Q: The target is a type II toxin-antitoxin system RelE/ParE family toxin from Cyanophyceae.

Target sequence: MKYVFHPEALTEYAEAVQYYTGQRVEIAQAFINAIEDTVYRIRESPTRYAVIDDDVRRCMARKFPYGILYTIEQDYILILAVMHCSREPGYWKSRK

Starting nanobody: EVQLVESGGGVVQPGGSLRLSCAASGSTFISFQRAWYRQAPGKQRELVALINIFGITISADSVKGRFTISRVNAKDTVYLQMNSLRPEDTALYYCYMQGLPGGLVGKYWGQGTLVTVSS

A model of the two together, with the target as the first chain:
Amino acid sequence: MKYVFHPEALTEYAEAVQYYTGQRVEIAQAFINAIEDTVYRIRESPTRYAVIDDDVRRCMARKFPYGILYTIEQDYILILAVMHCSREPGYWKSRK
Amino acid sequence: EVQLVESGGGVVQPGGSLRLSCAASGSTFISFQRAWYRQAPGKQRELVALINIFGITISADSVKGRFTISRVNAKDTVYLQMNSLRPEDTALYYCYMQGLPGGLVGKYWGQGTLVTVSS
């Protein structure tokens, strides 16, 4: 299934990558691989992961404290957020 | 068969610049991560810079601010612009490409291009 990132979700992704690069470049690479794995799992089975609010679902990244929030549109998946677990719930609702 | 071909290596004085290129051939994989690694004699191969499918980049601390990775998807080519070169940048530079999880085997290495920075 096709997918796209909401512009603000892509900004969050880039910011998280820069955060981990500041620690060690190998950790940033592992983070990118974890996000790609999470997007792959969403695309493989879009309805597998639980709805957390309205039509928004969440799939957790492995080994990093991030969840990918998404919706299933008619012919594509919209990635709404690359959300750190410590962020306040619902900040992404304006992106719908 | 997928092949990665590096070019642009050479001998340069400290403070100089080089631009490395890596073209992918045999197929078109715009959904692949692209990266540069380097290996100096007696050292482990290390990541220099990476660019993902969305253009998000990372660079090793040792080259931050001096090296810039970029890609031109229409040409299946990735570049490494190396500025303010130092003798410690002397190494064999390898192009690397990685596909998305769940695809066909998607990790590819080039043969390497030598960069020598000497006084």

A: All structures and binding effects here are predicted, not measured, and may be mistaken.

Q: Numbering the nanobody sequentially, sort p.Phe54Lys/p.Thr57Ser into one of three bins: stronger binder, weaker binder, or no change.

A: Much weaker, by prediction. Phe54 in CDR2 rests against target Tyr3, Phe5 and Leu10, while Thr57 only grazes the target. The variant has no reliable placement, but a charged lysine plausibly suits that hydrophobic patch poorly.

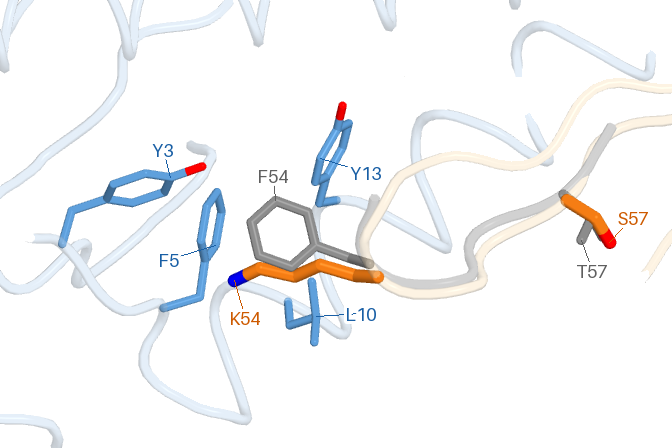
p.Phe54Lys/p.Thr57Ser laid onto the earlier pose near target Tyr3, Phe5, Leu10 and Tyr13, with old side chains gray, new ones orange and target residues blue. Dashes in these pictures mark polar contacts in a single prediction; some don't hold up in repeat predictions, and the text doesn't count them.

Q: Should I expect p.Ile56Leu/p.Leu100Ile to leave binding intact, or change it?

A: Expect a change for the worse. Ile56 lies against target Tyr13, Ala14 and Val17, and leucine, branching farther out, loses Val17. Ile100 in CDR3 gains target Tyr40, which apparently does not compensate.

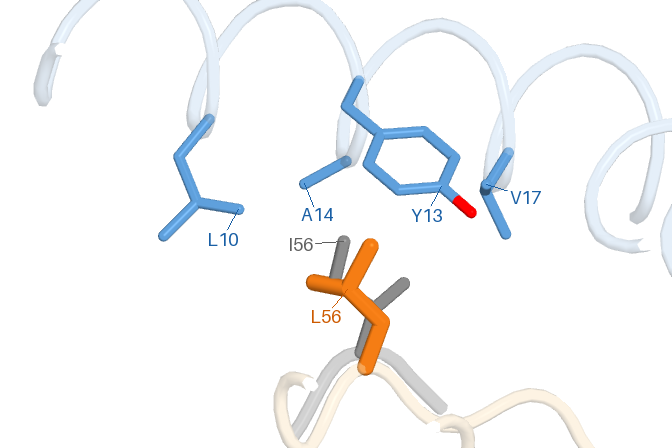
p.Ile56Leu beside target Leu10, Tyr13, Ala14 and Val17.

Q: Is p.Ile53Ala likely to strengthen binding?

A: Yes, by prediction, and it becomes the baseline. Ile53 only brushes target Tyr3, and alanine makes no lasting contact. The contacts don't explain the gain, though less bulk may help CDR2 settle.

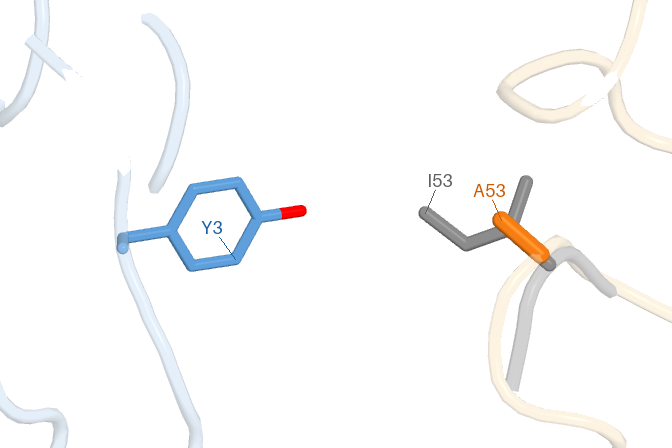
p.Ile53Ala beside target Tyr3.

Q: Where does p.Asn52Asp/p.Gly102Ala fall: stronger, weaker or unchanged?

A: Weaker, as modelled. Asp52 keeps asparagine's hydrogen bond to target Tyr13 and adds contact with Ile32, but brings a negative charge near target Glu36. That repulsion may outweigh the gains. Binder Phe54 also trades target Leu10 for Tyr13 and Glu36, while position 102 stays uninvolved.

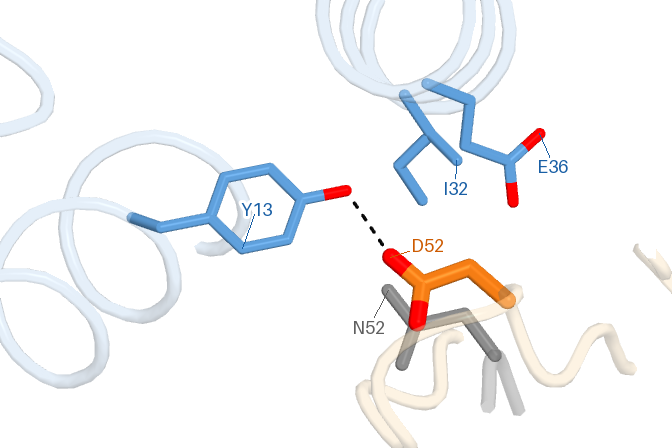
p.Asn52Asp beside target Tyr13, Ile32 and Glu36.

Q: Should binding survive p.Thr57Ser/p.Pro101Lys unchanged?

A: No, it is predicted to worsen. Pro101 sits against target Asp37 and Tyr40, whereas lysine finds no stable partner. Position 57 loses a backbone hydrogen bond to target Gln18, and binder Gln98 loses its bond to target Asn33. Either swap could be responsible.

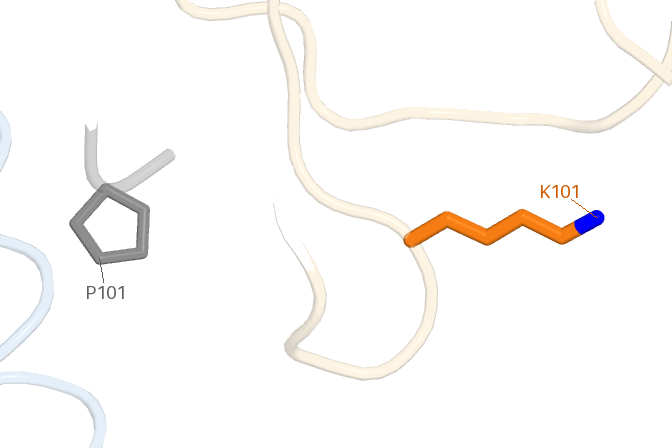
p.Pro101Lys, with the old binder laid onto the new pose and no target residue close enough to draw.

Q: Is p.Ser31Asn/p.Asn52Ala/p.Phe54Val predicted to bind more tightly?

A: Yes, that is the prediction, and all three carry forward. Ala52 gives up the hydrogen bond to target Tyr13 and nestles against Ile32. Val54 keeps target Phe5 and Leu10, exchanging Tyr3 for Tyr13, and the binder's Ala53 backbone bonds to target Glu36. Position 31 has no steady partner either way. Smaller nonpolar residues may fit this surface more snugly, but no swap is isolated.

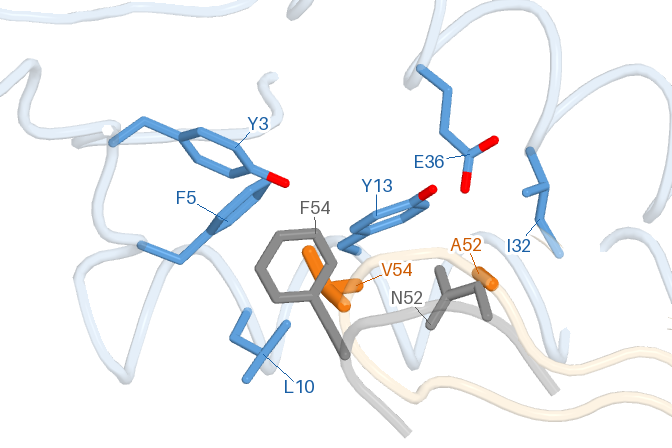
p.Phe54Val/p.Asn52Ala beside target Tyr3, Phe5, Leu10, Tyr13, Ile32 and Glu36.

Q: Which bin does p.Ile58Phe belong in?

A: Weaker binder, by prediction. Ile58 covers target Val25, Ala28, Gln29 and Ile32. Phenylalanine keeps them all and adds Val17 and Thr21, so lost contact here is not the explanation. The rigid ring may fit awkwardly between the target's helices.

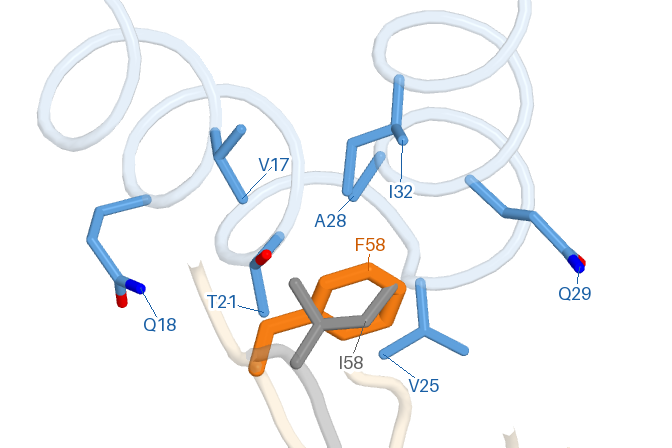
p.Ile58Phe beside target Val17, Gln18, Thr21, Val25, Ala28, Gln29 and Ile32.

Q: Should I expect p.Gln33Tyr/p.Leu50Asn/p.Thr57Ile to alter binding?

A: Yes, expect it to be far worse. In the baseline, Gln33 in CDR1 hydrogen-bonds to target Asn33 and Glu36, Leu50 leans on target Gln29, and Thr57 has no steady partner. The variant cannot be placed with confidence, so disruption of the first two contacts is only a guess.

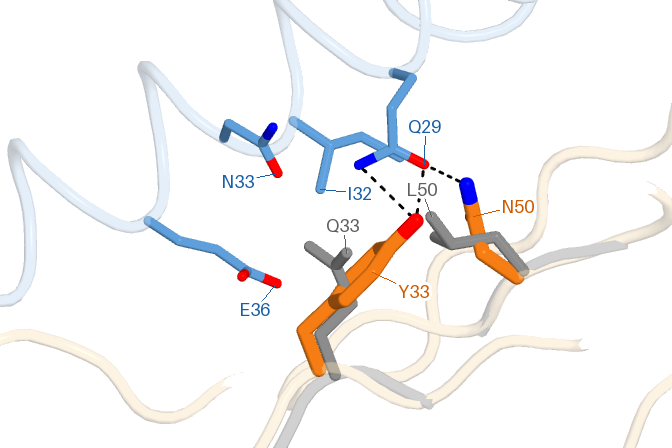
p.Gln33Tyr/p.Leu50Asn beside target Gln29, Ile32, Asn33 and Glu36.

Q: Is p.Ile56Phe/p.Ile58Phe likely to strengthen binding?

A: No, it is predicted to weaken it greatly, and no dependable pose emerges. Ile56 covers target Leu10, Tyr13, Ala14 and Val17, and Ile58 the neighbouring helix. Phe58 alone is already unfavorable, and a second ring may overcrowd the site.

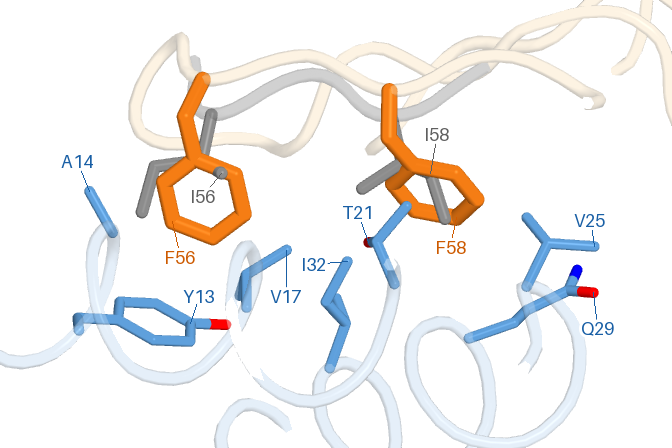
p.Ile58Phe/p.Ile56Phe beside target Tyr13, Ala14, Val17, Thr21, Val25, Gln29 and Ile32.

Q: Stronger, weaker or no change for p.Gln33His/p.Leu104Met?

A: Far weaker, as computed. His33 keeps the hydrogen bond to target Glu36 but drops Asn33, and Met104 loses leucine's contact with target Tyr40. Glutamine's flexible amide may bridge polar partners better than a ring, though either loss could matter.

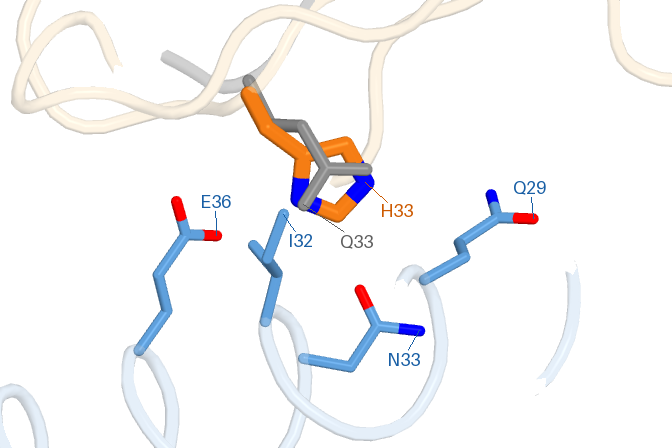
p.Gln33His beside target Gln29, Ile32, Asn33 and Glu36.

Q: Should I expect p.Gln33Val/p.Ile56Val/p.Ser59Leu to leave binding intact?

A: No, a large drop is predicted. Valine's side chain cannot hydrogen-bond, so position 33 loses its bonds to target Asn33 and Glu36. The shorter Val56 misses target Leu10, and binder Ala53 loses its backbone bond to Glu36. Leu59, like serine, only skims the target.

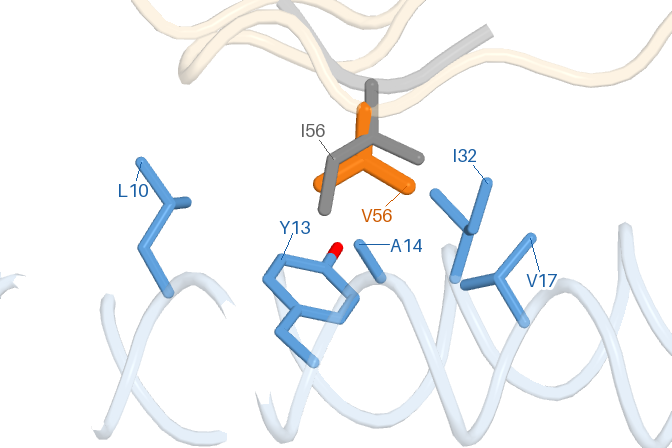
p.Ile56Val beside target Leu10, Tyr13, Ala14, Val17 and Ile32.

Q: Is p.Gln98Arg/p.Pro101Arg likely to improve binding?

A: Yes, as modelled, and this is the new baseline. Arg98 trades a hydrogen bond to target Asn33 for close contact with it and a salt bridge to Asp37. Arg101 gives up proline's contact with target Glu36 and Asp37 and merely grazes Tyr40, but binder Leu100 now meets Asp37, and the Gly103 backbone bonds to Tyr40. Charge pairing is a plausible cause, though the swaps come together.

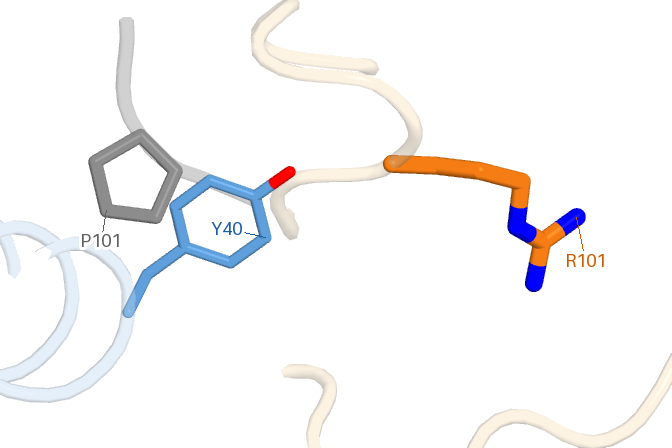
p.Pro101Arg near target Tyr40, with the old binder laid onto the new pose.

Q: How would you sort p.Leu100Arg/p.Gly102Leu?

A: No real predicted change, so the baseline stays. Leu100 touches target Asp37 and Tyr40. Arginine keeps Tyr40 and forms a salt bridge to Asp37, but approaches target Arg62, so attraction and repulsion may cancel. Position 102 still only brushes Tyr40.

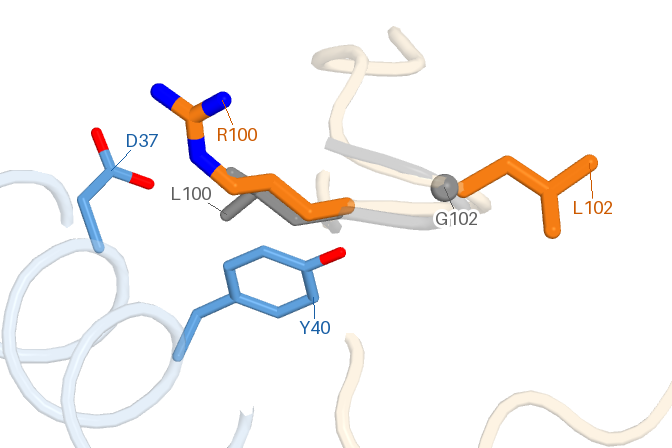
p.Leu100Arg/p.Gly102Leu beside target Asp37 and Tyr40.

Q: Should I expect p.Ala53Val/p.Ile56Leu to change binding?

A: Expect it to stay about intact, and neither swap is kept. Val53 retains the backbone bond to target Glu36 and adds contact with it, while binder Asn31 gains a hydrogen bond to target Arg43. These gains may offset Leu56 losing target Leu10 and Val17.

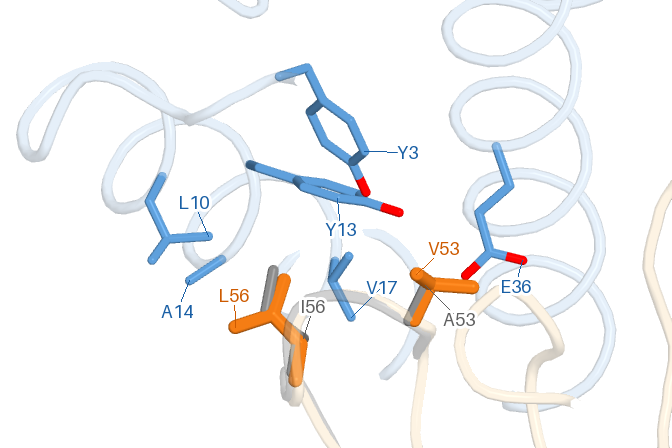
p.Ile56Leu/p.Ala53Val beside target Tyr3, Leu10, Tyr13, Ala14, Val17 and Glu36.

Q: Is p.Ile30Lys/p.Gly102Asp/p.Gly106Leu likely to strengthen binding?

A: No, it is predicted to be about neutral, so the baseline holds. Positions 30 and 106 make no steady contact before or after. Position 102 goes from grazing target Tyr40 to hydrogen-bonding with it through the backbone, without evident benefit.

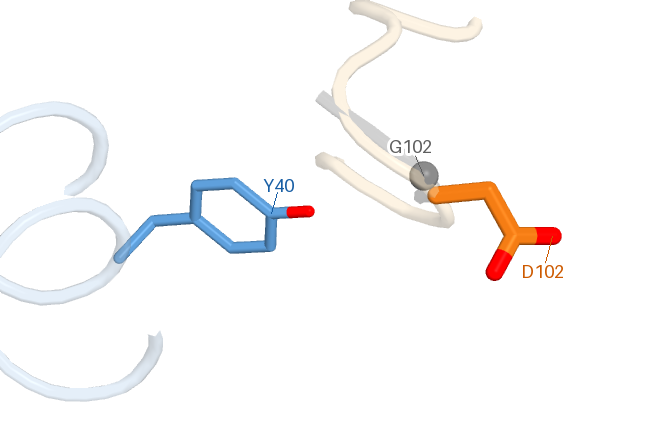
p.Gly102Asp beside target Tyr40.

Q: Which bin fits p.Gly103Ser?

A: No change, as modelled, and it is not adopted. Serine loses glycine's backbone bond to target Tyr40, and binder Gln33 loses one to target Gln29. Binder Arg98 gains a salt bridge to target Glu36, which may compensate.

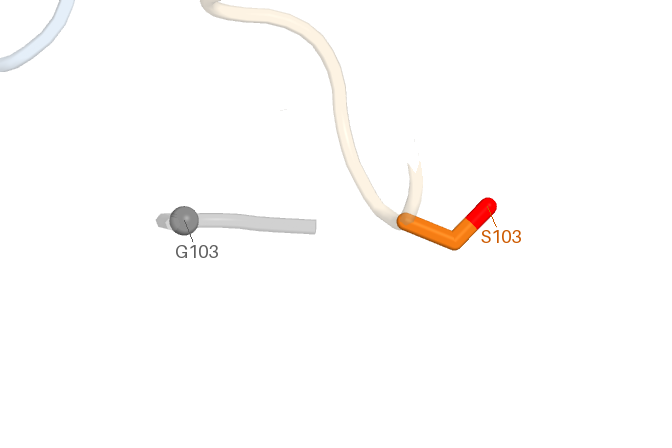
p.Gly103Ser, with the old binder laid onto the new pose and no target residue within drawing range.

Q: Should I expect p.Gln33His/p.Leu50His to preserve binding, or change it?

A: Expect a change, much for the worse. His33 bonds to target Asn33 and Glu36 but not Gln29, which His50 now hydrogen-bonds as well as touches. Binder Ala52, Ile56 and Arg98 lose target Ile32, Leu10 and Asn33 respectively, suggesting the rings unsettle the surrounding fit.

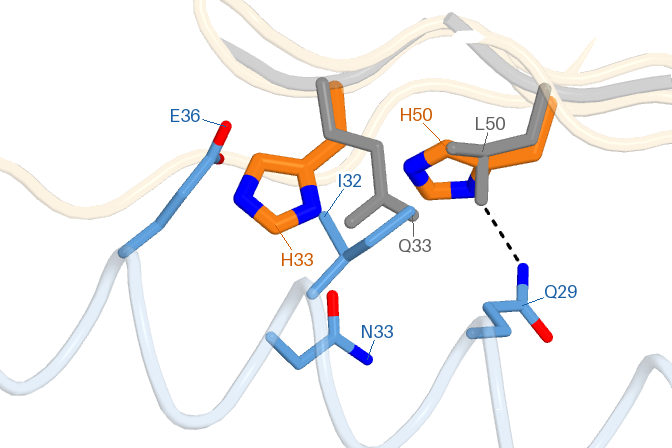
p.Gln33His/p.Leu50His beside target Gln29, Ile32, Asn33 and Glu36.

Q: Is p.Asn31Tyr/p.Leu50Arg/p.Arg101Lys likely to strengthen binding?

A: No, it is expected to weaken it sharply. Tyr31 replaces a hydrogen bond to target Tyr3 with contact against Tyr3 and Val39. Arg50 adds bonds to target Gln29 and Asn33, but binder Gln33 loses Gln29 and framework Leu47 loses target Val25. Lys101, like arginine, only grazes target Tyr40. Arg50 may be displacing its neighbours, though it is not isolated.

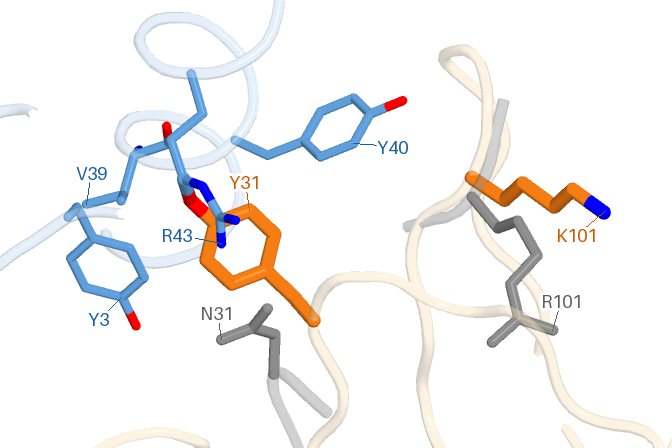
p.Asn31Tyr/p.Arg101Lys beside target Tyr3, Val39, Tyr40 and Arg43.

Q: Which design is best overall?

A: The one carrying p.Ser31Asn/p.Asn52Ala/p.Ile53Ala/p.Phe54Val/p.Gln98Arg/p.Pro101Arg, predicted to bind far better than the start, with a confidently modelled interface.

Its sequence: EVQLVESGGGVVQPGGSLRLSCAASGSTFINFQRAWYRQAPGKQRELVALIAAVGITISADSVKGRFTISRVNAKDTVYLQMNSLRPEDTALYYCYMRGLRGGLVGKYWGQGTLVTVSS

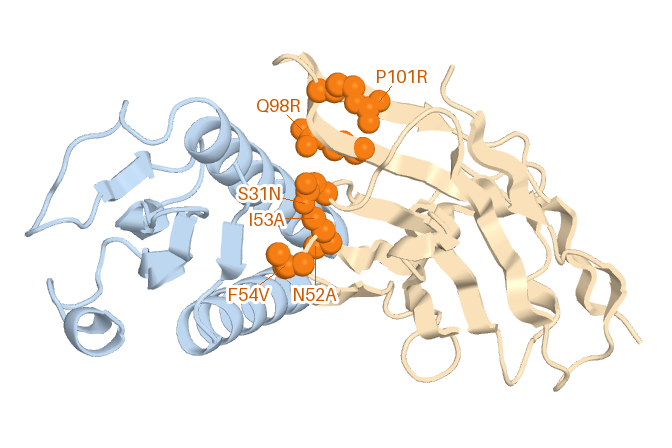
The whole final complex, with the target pale blue, the binder pale orange and side chains that differ from the start as orange spheres.

Q: What does this target want from a binder?

A: The predictions favor compact nonpolar CDR2 side chains, Ala52, Val54, Ile56 and Ile58, over the target surface running from Phe5 and Leu10 to Val25 and Ile32. Binder Ala53 adds a backbone bond to target Glu36.

They also favor keeping Gln33, which bonds to target Gln29, Asn33 and Glu36, and Leu50, which joins framework Tyr37 and Leu47 around Gln29. Every variant replacing Gln33 or Leu50 fares far worse, though always alongside other swaps. In CDR3, they favor Arg98 facing target Asp37, with Leu100 and the Gly103 backbone at target Tyr40, although positions 100, 102 and 103 tolerate some change.

They disfavor an aromatic ring at binder position 58 and, less certainly, a ring at 56, lysine at 54 and a negative charge at 52, near target Glu36. Extra contacts alone do not ensure better predicted binding.